# Designing a nanobody against fibrinogen silencer binding protein

The target is fibrinogen silencer binding protein from Cyprinidae, possibly a single domain of it: MVGKARSSNFTLSEKLDLLRLVQPHIRILEEHTNKHAVIVDKNRCWDSIAERYNSFGGERPPRTAQGLRTLYKRLKESAKQEVLQRSHAQPEYRGSISEPTKRIMEMIPQLFHVGDKEPNPIRVQQF

The starting nanobody, numbered sequentially along its chain: EVQLVESGGGLVQAGGSLRLSCVASGIIIPGRILAWYRQPPGNERDWVATIHGDKTKAADSVKGRFTVSRDNAKNTLYLQMNSLEPEDTATYYCWDAKGDIWGQGTLVTVSS

The predicted pose of the binder on its target:
């Protein structure tokens, strides 16, 4: 059967749970080389994240490793867009930053290179 | 060759009970995250219940009425459905989360 097998949209709680599970693995998950060992480590990591995601949390549908990996990608892109749009808004129209975006800003500050394509000089591994 | 095969579907009156089976081959069920889904006629698949180890979860619409379990010796997942309602009419599928593998489905029809 090839039919679509998914639940409704991810809730805020599901998004935050995923980010909590991703956080300890940021170093490997944000490693961008295409070496075989890195690819294997990332895949193993996503399998572990999916297992833990499906073992805990409230009454919710289980998700595949690929589904969670895709959500993570979308959360990063949405965070970039939210921050960009807020930087262009007039001060009186700026809303608060969403909680998933706040978490991503804390976890991967280099994703938000303001006026500079280089990584944030204060790197996470140094702390 | 991972295969999941559902059985036990059929016609049942509202208020009745039915037990579905999902026999697995090519994987070992203990320790895996396995789930039941259902597809009502003309609709998308909806999550029903999940088992992982000794823990189970169920959708609100079936909580208290449906129980998921497994028999490790037979490598089989079960769905016990009680207090059936016409809205439970669907094709029921089992699913292995790690492999993203689906069974062929078994039809359950609940008459008023």
């Amino acid at each position: 059967m090839v039919g679509k097998a998914r639940s409704s949209n991810f809730t805020l709680s599901e998004k935050l749970d995923l980010l909590r599970l991703v956080q300890p693995h940021i170093r490997i998950l944000e490693e961008h080389t295409n070496k075989h060992a890195v690819i294997v480590d990332k895949n193993r990591c996503w399998d572990s994240i999916a297992e833990r995601y499906n073992s805990f949390g409230g009454e919710r549908p289980p998700r595949t490793a690929q589904g969670l990996r895709t959500l993570y990608k979308r959360l990063k892109e949405s965070a970039k867009q939210e921050v960009l749009q807020r930087s262009h808004a007039q001060p009186e129209y700026r809303g608060s930053i969403s909680e998933p975006t706040k978490r991503i800003m804390e976890m991967i500050p280099q994703l938000f290179h303001v006026g500079d394509k280089e990584p944030n000089p204060i790197r996470v591994q140094q702390f | 060759e991972v295969q999941l095969v559902e059985s036990g579907g059929g016609l049942v009156q509202a208020g009745g009970s039915l037990r579905l089976s999902c026999v697995a081959s090519g994987i070992i069920i203990p320790g895996r995250i396995l789930a039941w889904y259902r597809q009502p006629p003309g609709n998308e698949r909806d999550w029903v219940a999940t088992i992982h180890g000794d823990k189970t979860k169920a959708a609100d619409s079936v909580k208290g009425r449906f129980t998921v379990s497994r028999d490790n010796a037979k490598n089989t997942l079960y769905l016990q459905m009680n207090s059936l309602e016409p809205e439970d009419t669907a094709t029921y599928y089992c699913w292995d989360a790690k492999g993203d593998i689906w069974g062929q489905g078994t039809l359950v029809t609940v008459s008023s």

All structures and binding effects here are predictions from computer models, not measurements.

## 1. H52N+K57R

In the binder's CDR2, His52 hydrogen-bonds to target Ser55. Binder Lys57 bonds to the backbone of target Asn54 and Phe56, rests against Glu59 and lies near the like-charged Arg60. H52N+K57R makes predicted binding weaker. The variant has no reliable placement, and either swap could be responsible. The starting sequence remains the working design.

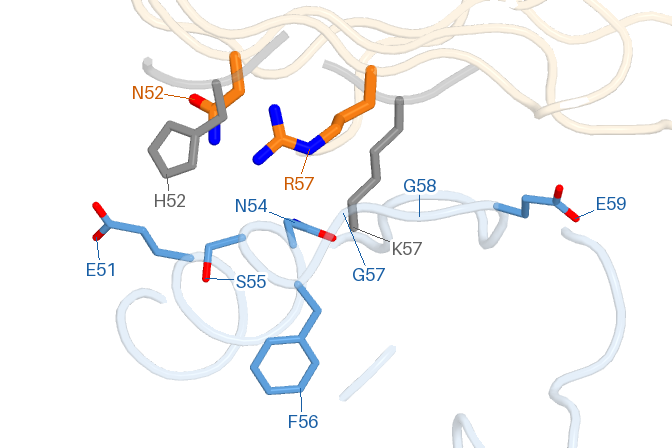
H52N and K57R near target Asn54, Ser55, Phe56 and Glu59, with old side chains gray, new ones orange and target residues blue. Only one of the repeated predictions is pictured each time, with dashes for its possible hydrogen bonds; the text follows the consensus of the predictions, so the two can differ.

## 2. A97L

Binder Ala97, in CDR3, only grazes target Asn54 and Thr64. Against the working design, A97L is predicted to give a better binder. Leucine packs on target Pro62 and Arg63, probably because it reaches surface that a methyl group cannot. The gain comes despite binder His52 losing its bond to target Ser55, and binder Asp100 its contact with target Thr64. A97L is carried forward.

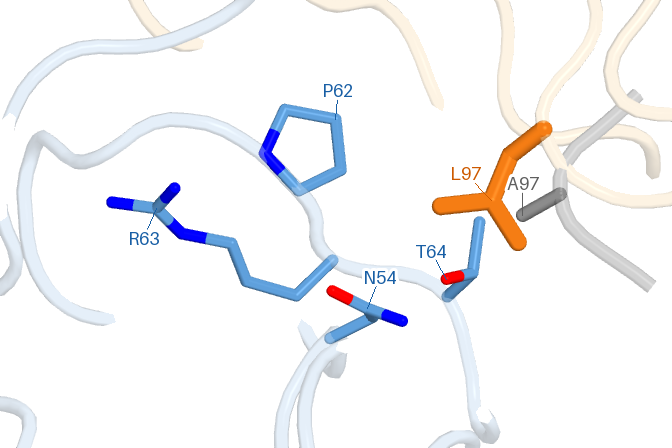
A97L beside target Asn54, Pro62, Arg63 and Thr64.

## 3. H52N

Binder His52 now just brushes target Asn54. When H52N is applied, predicted binding stays about the same. The new amide hydrogen-bonds to the backbone of target Asn54, perhaps only repaying the cost of shedding water. The swap is not kept. Its neutrality casts suspicion on K57R in variant 1, although the background differs.

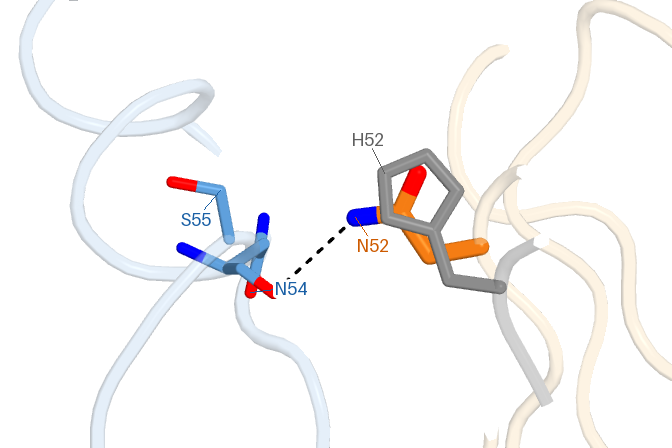
H52N with target Asn54 and Ser55.

## 4. A58I

Binder Ala58, in CDR2, hydrogen-bonds through its backbone to target Glu59. Set against the working design, the A58I variant is about equal in computed binding. Isoleucine keeps the bond and adds no contact, as suits a position that seems to work through its main chain. Alanine stays.

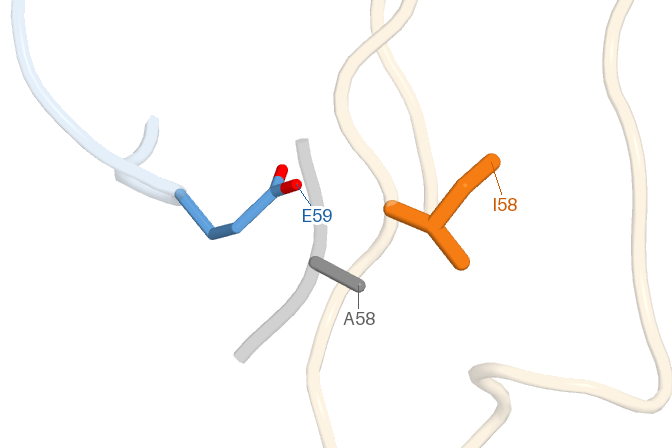
A58I next to target Glu59.

## 5. K57M

Binder Lys57 lies against target Glu59, with the positive Arg60 close by. Following K57M, the binder is expected to bind much more weakly. The model cannot place it with confidence. Methionine keeps a long flexible chain but lacks the amino group, so lysine's polar tip probably contributes more than any repulsion from target Arg60 costs. Lysine stays.

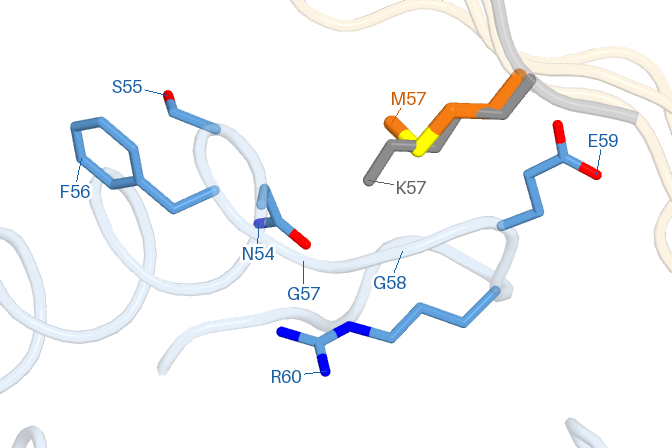
K57M beside the target stretch from Asn54 to Arg60.

## 6. T50I+D100Y

Binder Thr50, in CDR2, makes slight contact with target Pro62, while Asp100, in CDR3, has no steady partner. The model suggests that T50I+D100Y severely impairs binding. No dependable pose emerges. Both swaps add hydrophobic bulk and one removes a charge, but their effects cannot be separated. Neither is kept.

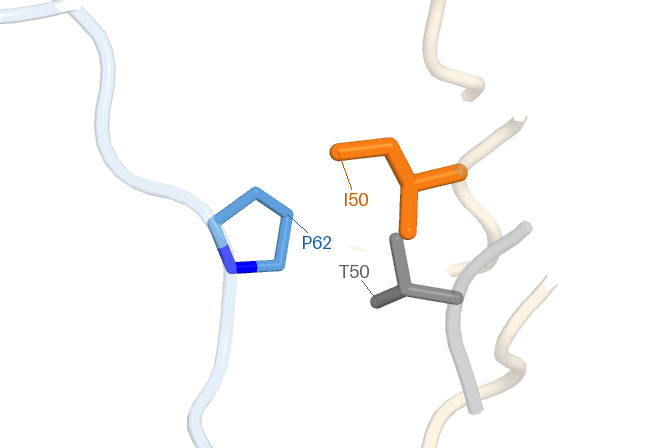
T50I near target Pro62.

## 7. K57L+D100W

Binder Lys57 sits on target Glu59, and binder Asp100 lacks a lasting contact. K57L+D100W makes predicted binding far weaker. The docking is again uncertain. Losing lysine's amino group could be enough, judging by K57M, so the result says little about tryptophan at 100. The working design is unchanged.

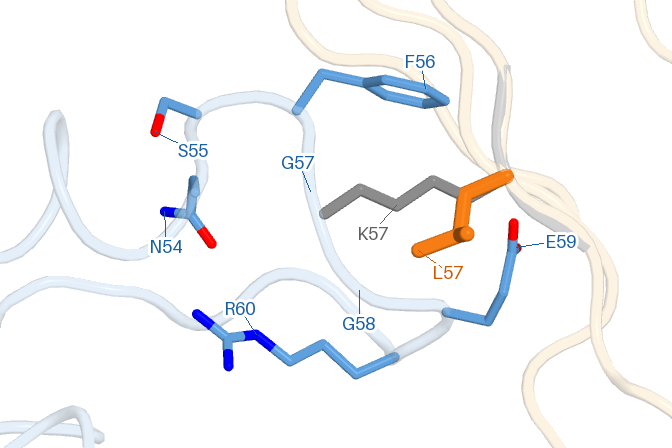
K57L with target Asn54 to Arg60, the variant laid onto the earlier design's pose.

## 8. I33F

Binder Ile33, in CDR1, packs between target Asn54 and Pro62. Against the working design, I33F is predicted to leave a much poorer binder. No convincing complex forms in the model. Both side chains are hydrophobic, so shape is the likely problem: a rigid ring may not fit where a branched aliphatic chain does. The swap is dropped.

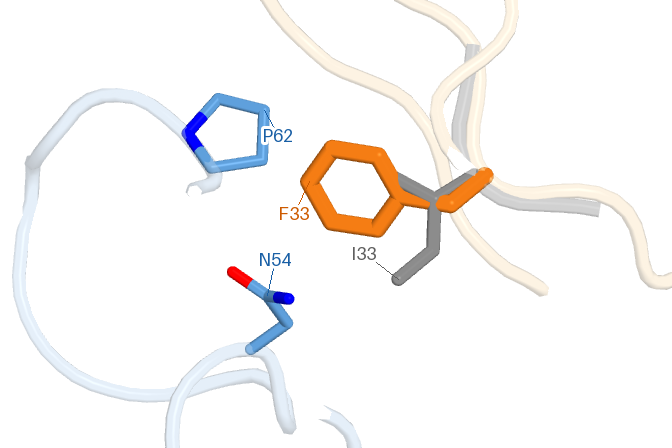
I33F with target Asn54 and Pro62, the variant laid onto the earlier design's pose.

## 9. K55L

Binder Lys55, in CDR2, has no consistent contact with the target. When K55L is applied, modelled binding persists essentially unchanged. Leucine settles against target Ser55, but a small polar residue at the interface rim probably offers little hydrophobic reward. The swap is not adopted.

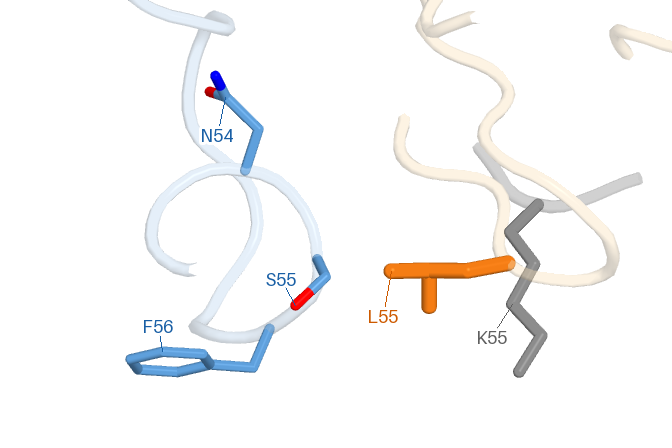
K55L near target Asn54, Ser55 and Phe56.

## 10. T56I+W95V

Binder Thr56, in CDR2, holds no steady contact, whereas Trp95, in CDR3, packs on target Pro62 and Thr64. The T56I+W95V variant proves far inferior to the working design in predicted binding. Its position on the target is unresolved. Shrinking the indole to valine plausibly removes important packing, though T56I may also contribute. Both swaps are discarded.

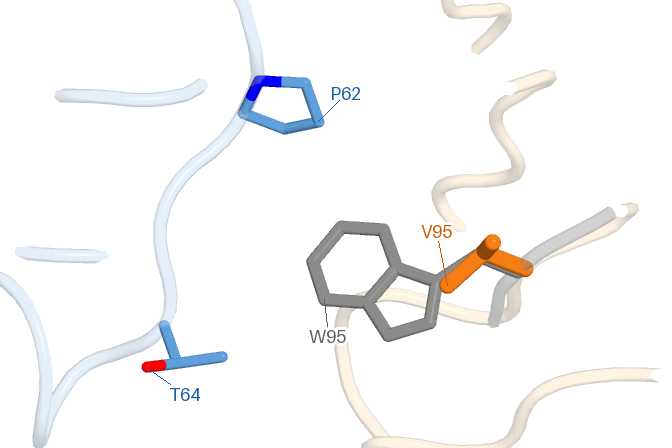
W95V with target Pro62 and Thr64, the variant laid onto the earlier design's pose.

## 11. K55R+L97A

Binder Lys55 has no regular partner, and binder Leu97 rests on target Pro62 and Arg63. Following K55R+L97A, the binder is expected to bind more weakly. Binder Arg55 bonds to the backbone of target Ser55 and binder Asp100 regains target Thr64, but Ala97 only skims target Asn54 and Thr64. Since this undoes the gain of variant 2, lost packing at 97 is the likely cause. Neither swap is kept.

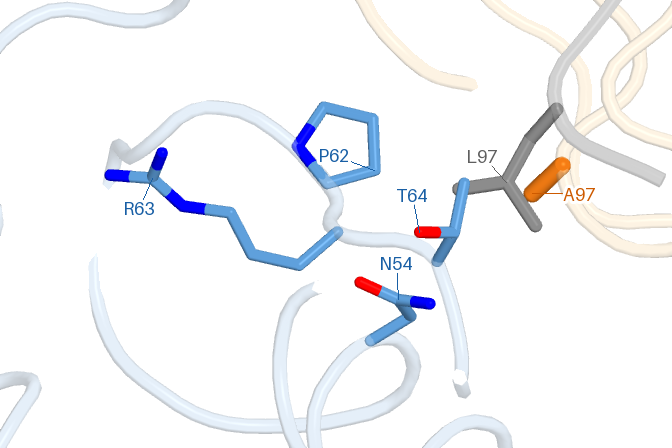
L97A beside target Asn54, Pro62, Arg63 and Thr64.

## 12. T56Y

Binder Thr56 does not steadily touch the target. According to the model, T56Y probably impairs binding. No trustworthy pose is found, and the contacts do not explain the loss. Threonine may help shape the CDR2 strand that presents binder Lys57, so it stays.

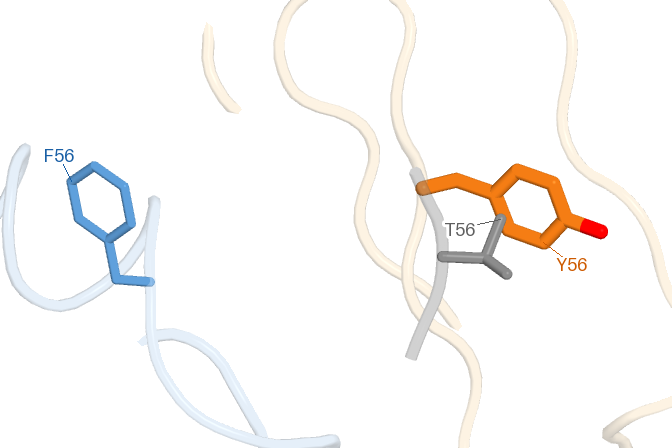
T56Y near target Phe56.

## 13. I33F+L97M

Binder Ile33 contacts target Asn54 and Pro62, and binder Leu97 contacts target Pro62 and Arg63. I33F+L97M makes computed binding much weaker. The binder finds no clear seat. I33F alone was similarly damaging, so we learn only that methionine at 97 does not rescue it. The pair is dropped.

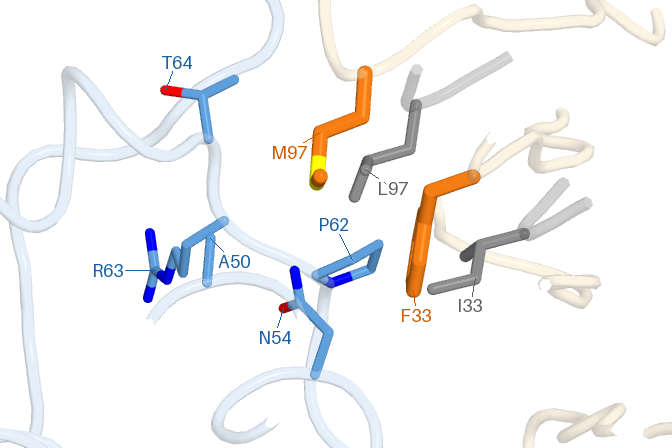
I33F and L97M with target Ala50, Asn54, Pro62, Arg63 and Thr64.

## 14. K55I+L97T

Binder Lys55 has no stable contact, while binder Leu97 covers target Pro62 and Arg63. Against the working design, K55I+L97T is predicted to leave binding much as it was. Binder Ile55 grazes target Ser55, binder Thr97 still packs on target Pro62, and binder His52 recovers its bond to target Ser55. These changes may balance, which suggests that position 97 need not be strictly hydrophobic. Neither swap is carried forward.

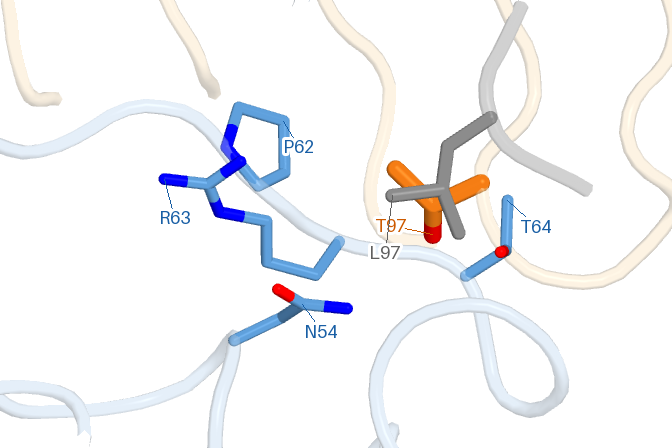
L97T with target Asn54, Pro62, Arg63 and Thr64.

## 15. K55Y+K57E

Binder Lys55 makes no lasting contact, and binder Lys57 lies on target Glu59 near Arg60. When K55Y+K57E is applied, predicted binding weakens sharply. The model settles on no particular pose. Glutamate might seem to suit target Arg60, but it would face the acidic Glu59 and cannot donate hydrogen bonds to backbone carbonyls. That fits the other results at 57, though K55Y is not tested alone. Both lysines stay.

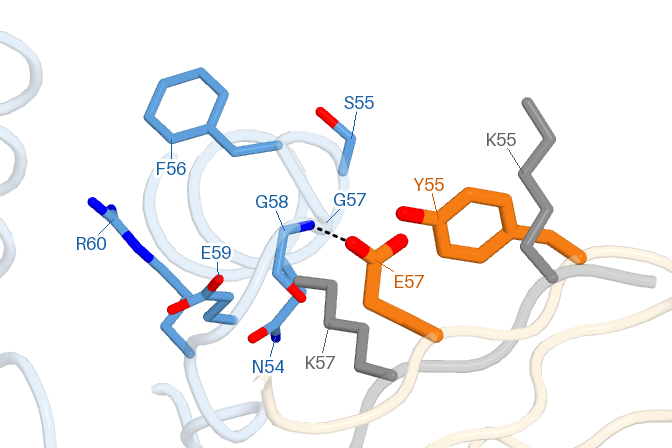
K55Y and K57E beside target Asn54 to Arg60.

## 16. T56W

Binder Thr56 has no persistent target partner. Set against the working design, the T56W variant is far inferior in modelled binding. It cannot be docked reliably. The contacts again offer no explanation, but tryptophan does worse than tyrosine, suggesting that bulk here disturbs CDR2 or its approach to the target. Threonine is retained.

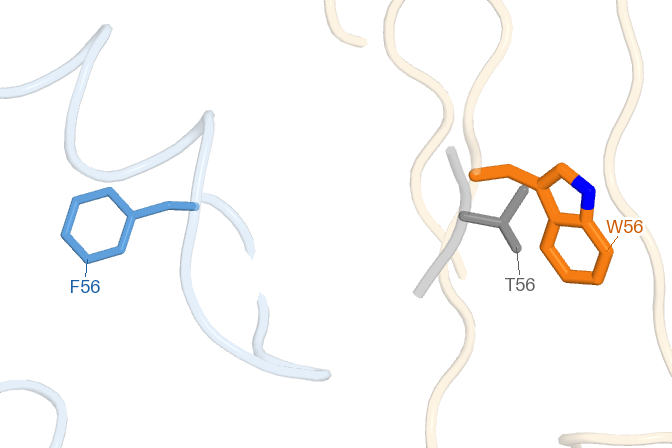
T56W near target Phe56.

## 17. I33L+D100E

Binder Ile33 packs on target Asn54 and Pro62, and binder Asp100 has no steady contact. Following I33L+D100E, the binder is predicted to bind more strongly. Leu33 keeps both partners, Glu100 reaches target Thr64, and binder Leu97 shifts from target Pro62 to Thr64. Glutamate's extra methylene may supply the reach while leucine refines the fit, but neither can be credited alone. Both join the working design.

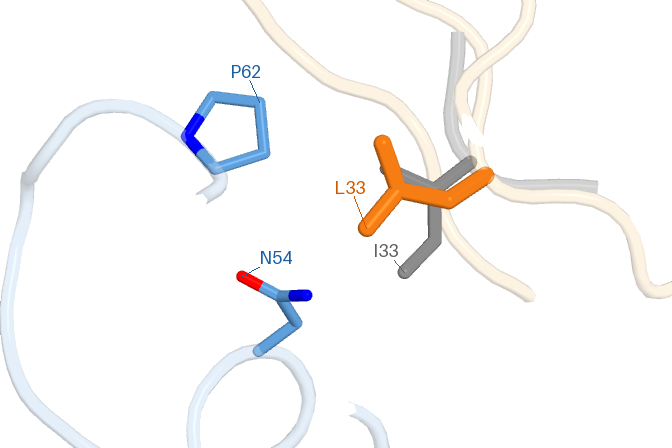
I33L with target Asn54 and Pro62.

## 18. L97E

Binder Leu97 now packs on target Thr64. In the model, L97E makes no clear difference to binding. Glutamate keeps that packing and hydrogen-bonds to both the side chain and backbone of target Thr64, but the pose shifts. Binder Leu33 trades target Asn54 and Pro62 for Arg63 and Thr64, binder Thr50 gains target Pro62, and binder Lys57 loses a bond to the target Asn54 backbone. Gains and losses apparently cancel, and the swap is not kept.

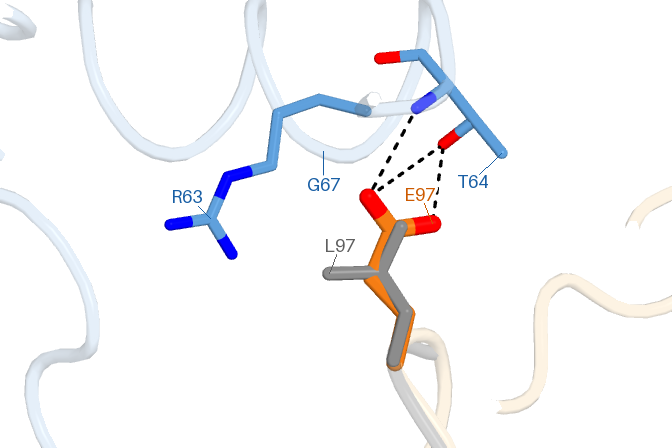
L97E with target Arg63, Thr64 and Gly67, the old binder laid onto the new pose.

## 19. H52N+L97N

Binder His52 lightly touches target Glu51, Asn54 and Ser55, and binder Leu97 rests on target Thr64. H52N+L97N makes predicted binding stronger. Binder Asn52 bonds to the backbone of target Asn54, and binder Asn97 to that of target Arg63. Meanwhile binder Lys57 gives up its Asn54 bond and Glu59 packing, and binder Trp95 leaves target Pro62. Short amides probably suit this exposed backbone. H52N was neutral earlier, which points toward L97N or the combination, but nothing isolates L97N. Both are kept.

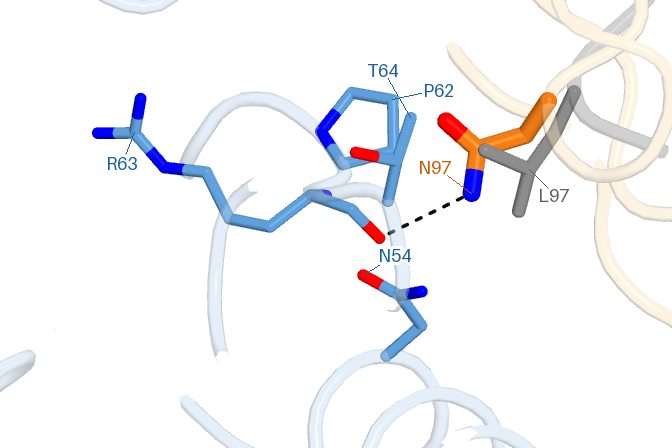
L97N with target Asn54, Pro62, Arg63 and Thr64.

## The final design and what the target wants

Variant 19 is the best overall, differing from the start by I33L+H52N+A97N+D100E: EVQLVESGGGLVQAGGSLRLSCVASGIIIPGRLLAWYRQPPGNERDWVATINGDKTKAADSVKGRFTVSRDNAKNTLYLQMNSLEPEDTATYYCWDNKGEIWGQGTLVTVSS

Its predicted binding is far better than that of the starting design, and the modelled interface is moderately confident.

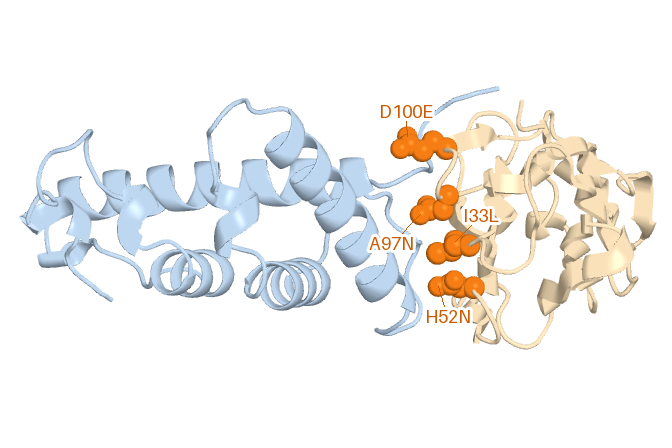
The whole final complex, with the target pale blue, the binder pale orange and side chains that differ from the start as orange spheres.

The site consists mainly of the target's helix end at Asn54, the following loop through Thr64, and the N-terminus. The binder's framework supplies aromatic packing: Trp47 lies along target Glu59 to Pro62, Tyr37 meets target Ala5 and Arg6, and Trp102 covers target Met1, Val2 and Ala5. Binder Lys63 forms a salt bridge with target Glu59. These positions were never varied, so their importance is inferred from contacts alone.

Along the target's exposed backbone, the predictions favor well-placed polar groups. Binder Lys57 bonds to the main chain of target Phe56 and Gly58, and every variant replacing it fares worse, even with arginine. Asparagines at binder positions 52 and 97 together engage the backbone of target Asn54 and Arg63. Position 97 accepts varied chemistry but seems to need more reach than alanine. Binder position 58 holds target Glu59 through its own backbone and gains nothing from isoleucine.

For packing, the predictions favor an aliphatic residue at binder position 33, against target Asn54 and Pro62. Leucine there does well alongside Glu100, which reaches target Thr64. Binder Trp95, finally resting on target Ala5, also seems worth preserving. Binder position 55 tolerates leucine without benefit.

The predictions argue against phenylalanine at binder position 33, large aromatics at 56 and loss of lysine at 57. Aromatics at 100, isoleucine at 50 and valine at 95 are also suspect, though each was tried only alongside another swap.